Mutating a nanobody against Streptomyces emfourin

His74 sits on a helix of the target, the protealysin inhibitor emfourin from an unclassified Streptomyces, and the starting nanobody meets it with both CDR1 and CDR2. The site continues along that helix to Gln81, back into the loop at Pro66 to Thr69, and across to Arg33 on another helix. All structures and binding changes here are computed rather than measured.

Target: MDITVIRTGGQGGRPRRATLTTSDPEMADLARRAVAEGHGTPPVGGPEGFSYEITVDDAAVYCADPRLTTAQAHLITEVFQQAG

Starting nanobody: QVQLVESGGGPVEAGGSLRLSCAASGRISDNYVFAWFRQAPGKEREFLSVLLWKYGNMSIADSVKGRFTMSRDPAKITVYLQMNGLKPEDTAVYYCAAADPSSNVRLDNAGDYKDWGQGTQVTVSS

Modelled complex:
């Protein structure tokens, strides 16, 4: 399973990208829950928060601060921590 | 089943600072999420910040960004809200909330959280 997170936005922030390849069943469950709750198109968010594109095995969804779910927040965090 | 106890509220003059504490006890796993909310009289609970326990990373609501910061002490199993540049409009009861990762909580939605503290009063005078 390949998980890519692209983070954009924030004041003066540069885009950041991380990719995690994993066979961990707990990460796979987290990724599926995060995608199920994502938007099919980029949400209209405030200019000061981050926006995220989450791609799991070629399926992309979108979410944005502060309106993440628990699964989305944990997945984003783990991908940047483990891929970093 | 997490028990939360807030402390550190009280009266403060405008421009002042306070640090709120929320001590957690009970069964806490690495993937717990902690949040701060506040409620002014006659208003709904307002989201302030959220912290993911495992790595201590946090997010702050735009309305208080630059003034409020959330942090944790893993040894004391405690989260903090540092409030600087306080204004009279910050007067409210401040609440700590927690969510187990098995709960699918929208992080900024007070109605989704099940574990709450009793609240601590912050009163900012002119």
């Amino acid at each position: 399973m390949d998980i890519t997170v692209i983070r954009t936005g924030g004041q003066g922030g540069r885009p950041r990208r991380a990719t995690l390849t994993t066979s961990d069943p707990e990460m796979a469950d987290l990724a599926r829950r995060a995608v199920a709750e994502g938007h099919g198109t980029p949400p209209v968010g405030g200019p000061e928060g981050f926006s995220y594109e989450i791609t799991v095995d070629d399926a992309a969804v979108y979410c944005a601060d502060p309106r993440l779910t628990t699964a989305q927040a944990h997945l984003i965090t783990e991908v940047f921590q483990q891929a970093g | 089943q997490v028990q939360l106890v807030e402390s550190g509220g009280g009266p403060v003059e405008a421009g002042g600072s306070l640090r709120l504490s929320c001590a957690a006890s009970g069964r806490i796993s690495d993937n717990y999420v902690f949040a701060w909310f506040r409620q002014a009289p006659g208003k709904e609970r307002e989201f302030l910040s959220v912290l993911l326990w495992k790595y201590g990373n946090m997010s702050i609501a735009d309305s208080v960004k630059g003034r409020f910061t959330m942090s944790r002490d893993p040894a004391k199993i405690t989260v903090y809200l540092q409030m600087n540049g306080l204004k009279p409009e910050d007067t409210a009861v401040y609440y700590c909330a927690a969510a187990d990762p098995s709960s699918n909580v929208r992080l900024d939605n007070a109605g989704d959280y099940k574990d709450w503290g009793q609240g601590t009063q912050v009163t900012v005078s002119s």

Numbering is sequential along each chain, not an antibody scheme. Mutations are always in the binder, and each candidate is compared with the parent, the best design so far.

1. Leu52Ser changes a CDR2 residue that rests against the target's Ala73 and His74. With it, the binder is expected to bind less tightly. No reliable pose emerges, but serine is probably too small and polar to cover this patch.

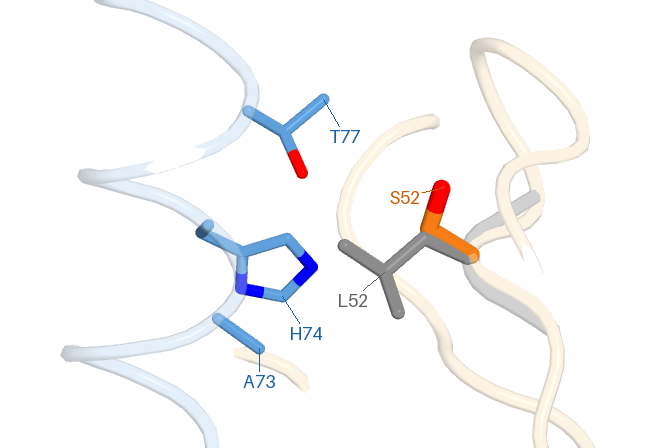
Leu52Ser overlaid on the parent's pose near Ala73, His74 and Thr77, with the old side chain gray, the new one orange and target residues blue. The close-ups each come from a single predicted structure, whose polar contacts are dashed; a bond that most other predictions lack is treated as absent in the text.

2. Asp108Ile alters CDR3 where it lies against the target's Pro66 and Arg67. The candidate is predicted to far outperform the parent, and replaces it. Isoleucine contacts Pro66, whose nonpolar ring likely suits a hydrocarbon neighbour better than a carboxylate.

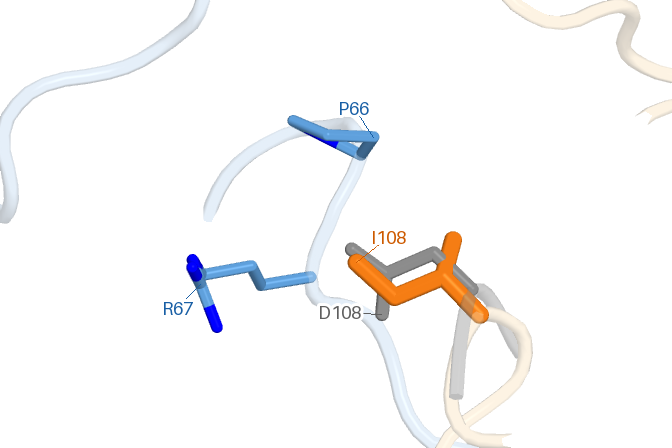
Asp108Ile beside the target's Pro66 and Arg67.

3. Tyr55Glu replaces a CDR2 ring that lies on the target's Thr77, Glu78 and Gln81 and hydrogen-bonds to Glu78. If it were made, binding would probably be badly compromised. The complex cannot be modelled confidently. Losing the ring is a plausible cause, perhaps compounded by repulsion from Glu78.

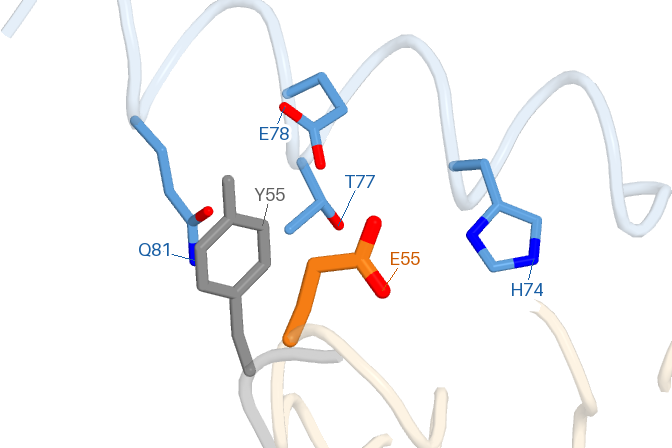
Tyr55Glu with the target's His74, Thr77, Glu78 and Gln81.

4. Ser102Asp changes a CDR3 residue that only grazes the target's Arg33. Predicted binding afterwards is about the same, so the parent stays. The aspartate finds no lasting partner, despite the positive charge nearby.

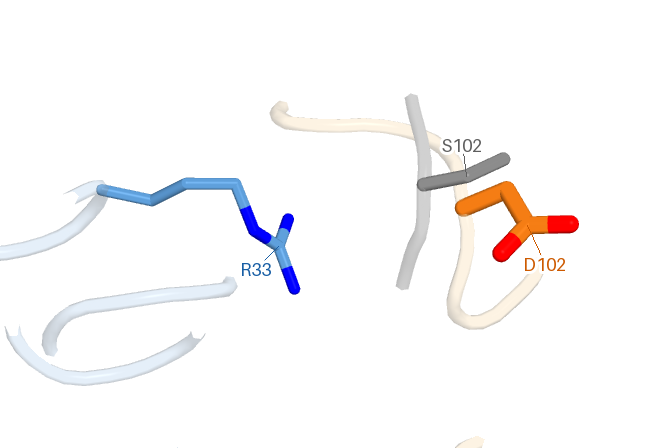
Ser102Asp near the target's Arg33.

5. Pro101Thr removes a CDR3 proline whose backbone hydrogen-bonds to the target's Arg33. Modelled binding trails the parent's by a wide margin. There is no dependable pose to inspect, but proline restricts the backbone and may hold the loop in shape.

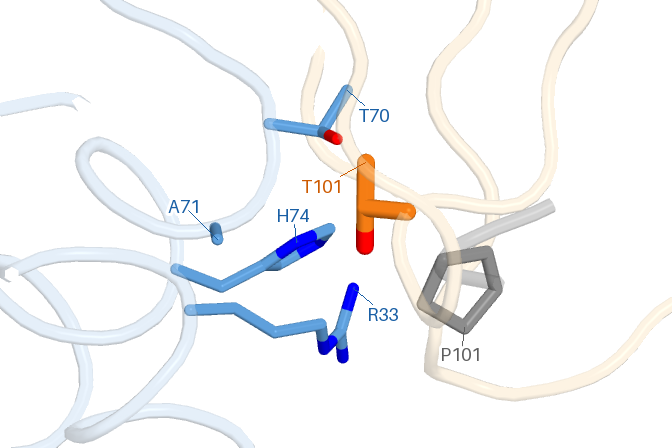
Pro101Thr overlaid on the parent's pose near Arg33, Thr70, Ala71 and His74.

6. Val105Gln changes a CDR3 residue that touches the target's Thr70 and hydrogen-bonds to it through the backbone. The binder is now expected to bind far less tightly. Its placement is uncertain, though a long polar side chain may fit poorly where compact valine sat.

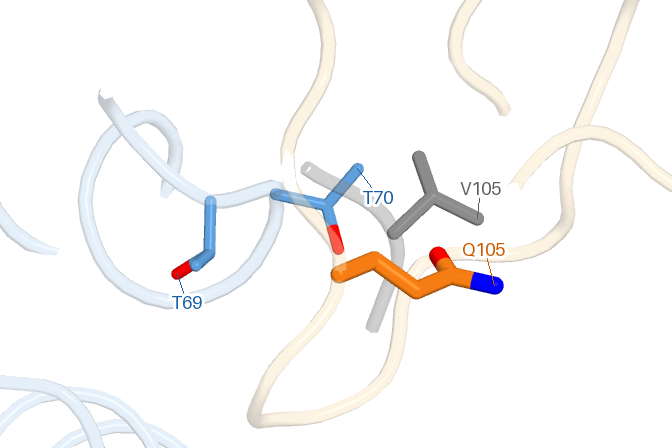
Val105Gln overlaid on the parent's pose near Thr69 and Thr70.

7. Tyr55Lys puts a positive charge in place of the ring on the target's Thr77, Glu78 and Gln81. It is predicted to fall far below the parent, and yields no trustworthy pose. Since both charges fare badly, the missing ring is the likelier explanation.

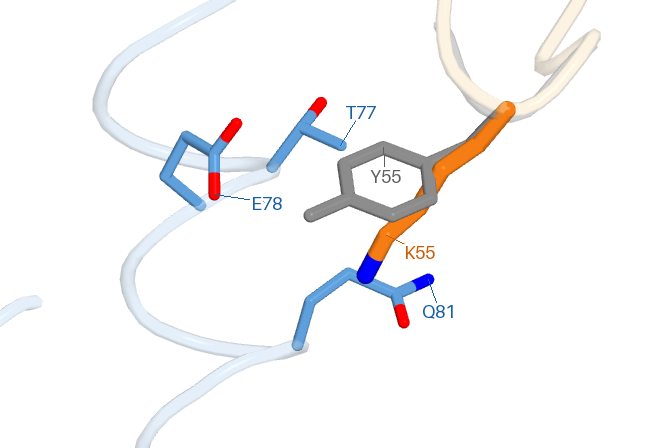
Tyr55Lys overlaid on the parent's pose near Thr77, Glu78 and Gln81.

8. Asn31Leu alters a CDR1 residue whose backbone hydrogen-bonds to the target's His74. Binding would probably be improved, and this becomes the parent. Leucine keeps the bond and leans on His74, as does the binder's Val33, suggesting that the histidine favors nonpolar cover.

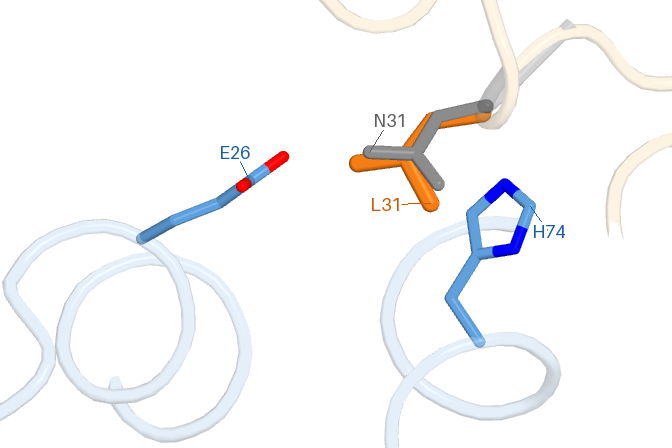
Asn31Leu with the target's Glu26 and His74.

9. Ala99Arg enlarges a CDR3 residue that just brushes the target's Thr70. Computed binding is much weaker. Arginine makes no stable target contact. The binder's Asn104 gains contacts with Arg33 and Ala71, but its Val33 leaves His74 and its Lys65 loses a salt bridge to Glu48. The added bulk may disturb the surrounding fit.

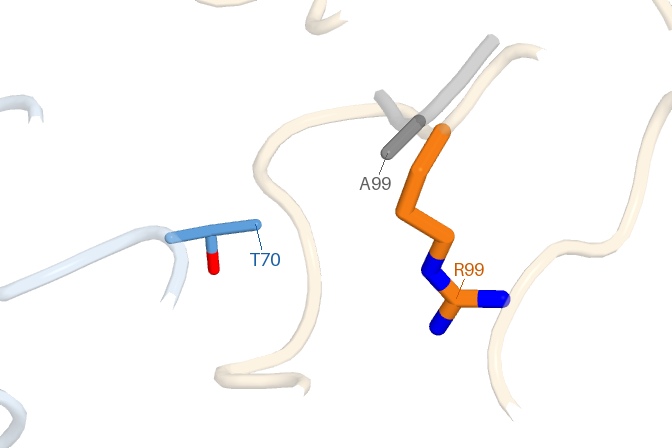
Ala99Arg near the target's Thr70.

10. Ile108Met swaps a side chain that, in the current parent, touches both Pro66 and Arg67 of the target. The variant trails the parent in predicted binding. Methionine retains only Pro66, and the binder's Val33 loses His74. Nonpolar character alone seems insufficient, and isoleucine's stiffer, branched shape may matter.

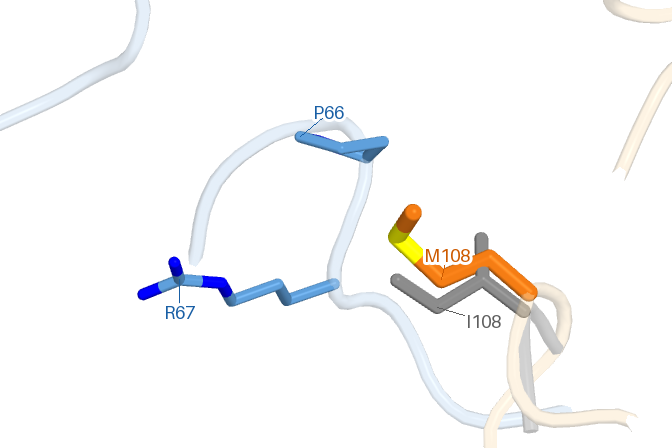
Ile108Met beside the target's Pro66 and Arg67.

11. Lys54Tyr replaces a CDR2 lysine that lies against the target's Glu78 and forms a salt bridge with it. Expect much looser binding. Tyrosine holds no consistent contact, while the binder's Asn57 loses its hydrogen bond to Thr77 and Val33 loses His74. The charge pair probably helps anchor CDR2.

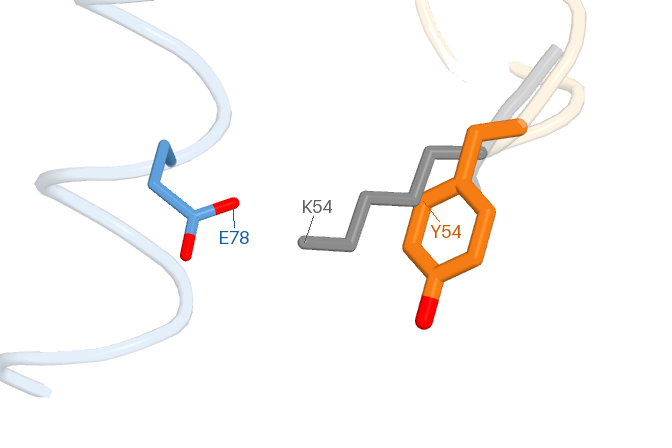
Lys54Tyr near the target's Glu78.

12. Val33Leu lengthens a CDR1 side chain in contact with the target's Thr70 and His74. It is predicted to underperform the parent heavily. The pose shifts, leucine keeps only Thr70, and the binder's Ser103 and Asn104 lose hydrogen bonds to Thr69 or Thr70. There appears to be little spare room here.

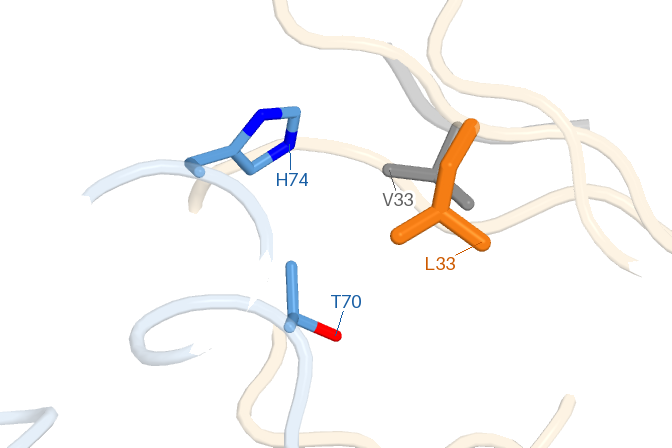
Val33Leu with the target's Thr70 and His74.

13. Tyr55Asp substitutes a short acid for the ring covering the target's Thr77, Glu78 and Gln81. Binding would probably suffer severely. No convincing pose is found, and aspartate presumably shares glutamate's drawbacks with even less reach.

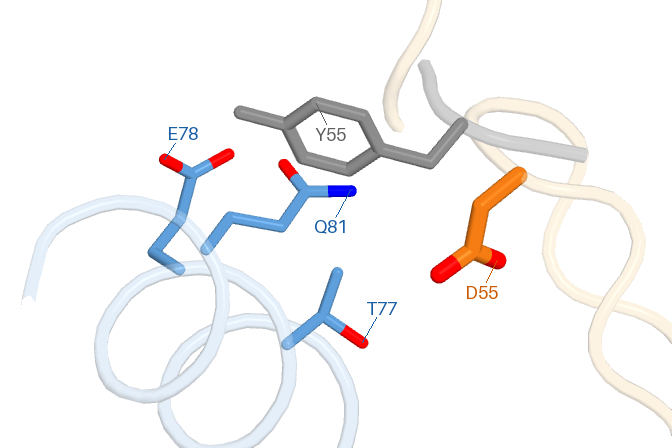
Tyr55Asp with the target's Thr77, Glu78 and Gln81.

14. Tyr55Asn puts a neutral amide at the same position, where tyrosine hydrogen-bonds to the target's Glu78. Predicted binding is much weaker, again with the pose unresolved. A hydrogen-bond donor without a ring does not seem to be enough.

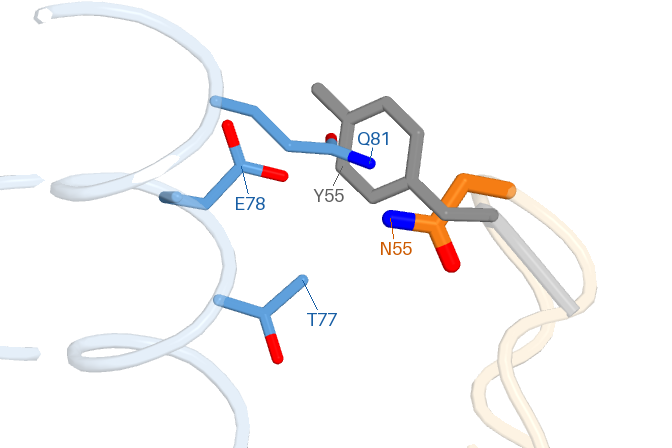
Tyr55Asn with the target's Thr77, Glu78 and Gln81.

15. Tyr55His offers the target's Thr77, Glu78 and Gln81 a smaller ring than tyrosine's. Modelled binding trails the parent's, though less than with the other replacements here. Histidine keeps the hydrogen bond and lies on Thr77 and Gln81, but no longer against Glu78. This supports a preference for a broad aromatic face.

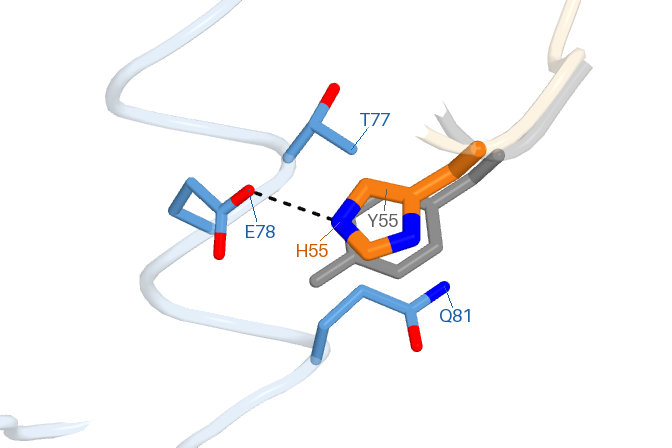
Tyr55His with the target's Thr77, Glu78 and Gln81.

16. Pro101Val puts a branched nonpolar residue where proline's backbone bonds to the target's Arg33. The binder is expected to bind far less tightly. Valine reaches Thr70, Ala71 and His74, but the pose moves, and the Arg33 bond goes, along with those from the binder's Ser103 and Asn104 to Thr70. As with threonine, altered loop shape is the likely cost.

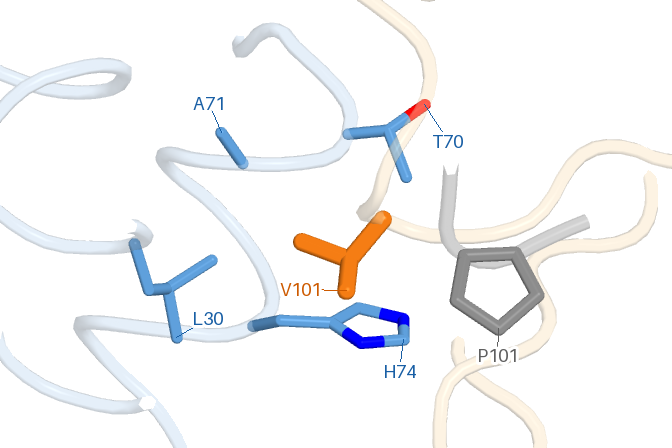
Pro101Val with the target's Leu30, Thr70, Ala71 and His74.

17. Val105Lys brings a long, charged side chain to the residue that grips the target's Thr70. It is predicted to rank far below the parent. Lysine keeps only the backbone-to-backbone bond, and the binder's Val33, Ser103 and Asn104 also lose contacts. Like glutamine, it seems too long or polar for this spot.

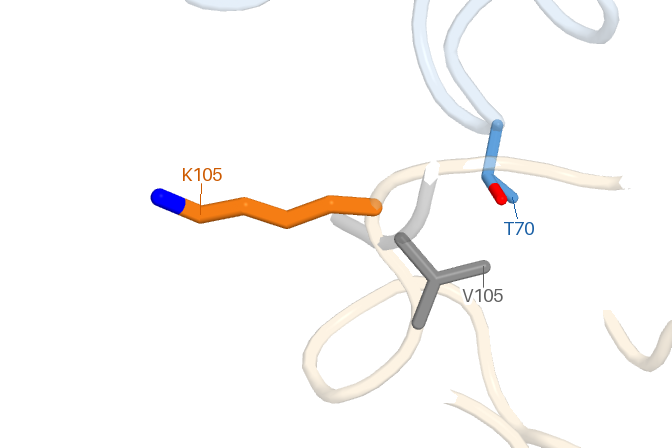
Val105Lys beside the target's Thr70.

18. Leu107Ile moves the branch point of a CDR3 residue that lies along the target's Leu68, Thr69 and Thr70 and pairs backbones with Leu68. Binding would probably be improved, so the mutation is kept. Isoleucine has the same partners, while the binder's Asn104 trades a hydrogen bond to Thr70 for one to the Arg33 backbone and contact with Ala71. Ala99Arg gave similar gains, so the contacts alone don't explain this result.

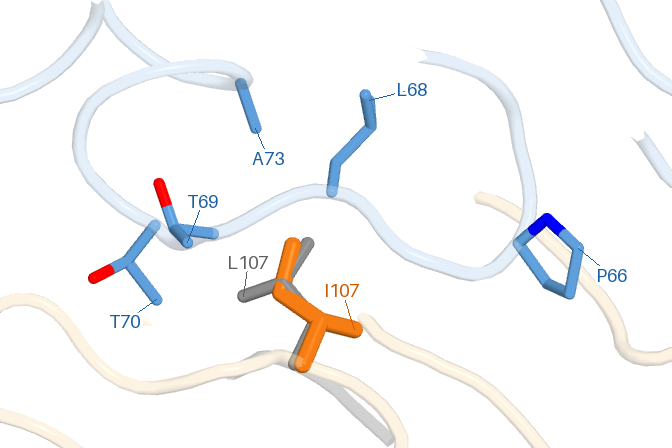
Leu107Ile with the target's Pro66, Leu68, Thr69, Thr70 and Ala73.

The best design is Asn31Leu/Leu107Ile/Asp108Ile, which has a confidently modelled interface and is predicted to bind far better than the starting nanobody.

Final nanobody: QVQLVESGGGPVEAGGSLRLSCAASGRISDLYVFAWFRQAPGKEREFLSVLLWKYGNMSIADSVKGRFTMSRDPAKITVYLQMNGLKPEDTAVYYCAAADPSSNVRIINAGDYKDWGQGTQVTVSS

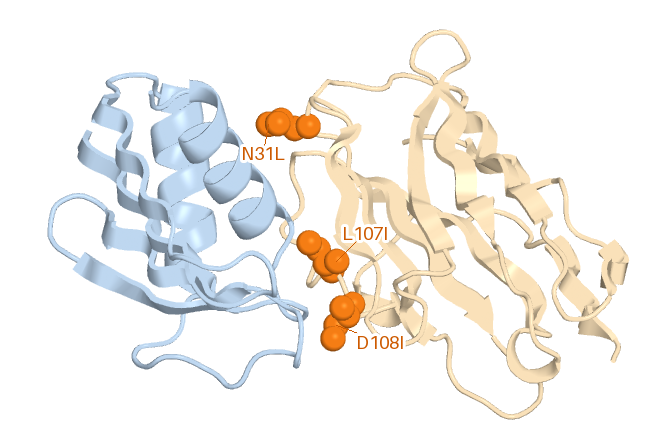
The final complex, with the target pale blue, the binder pale orange and the mutated side chains as orange spheres.

So what does this target want? Around its His74, the predictions favor nonpolar side chains of the right size: leucine at binder positions 31 and 52, and valine at 33. Its Glu78 is best served by the binder's Lys54 for charge and Tyr55 for a broad ring and a hydrogen bond, with Asn57 bonding to Thr77 alongside.

From the target's Pro66 to Thr70, they favor backbone hydrogen bonds backed by branched nonpolar residues, namely the binder's Val105, Ile107 and Ile108. Pro101 appears to keep CDR3 in shape for these contacts, whereas position 102 tolerates an acid without gaining from it.

The predictions argue against extra bulk at binder positions 33 and 99, serine at 52, long polar side chains at 105, and aspartate or methionine at 108. They also disfavor giving up the proline at 101, the salt bridge at 54 or the tyrosine ring at 55.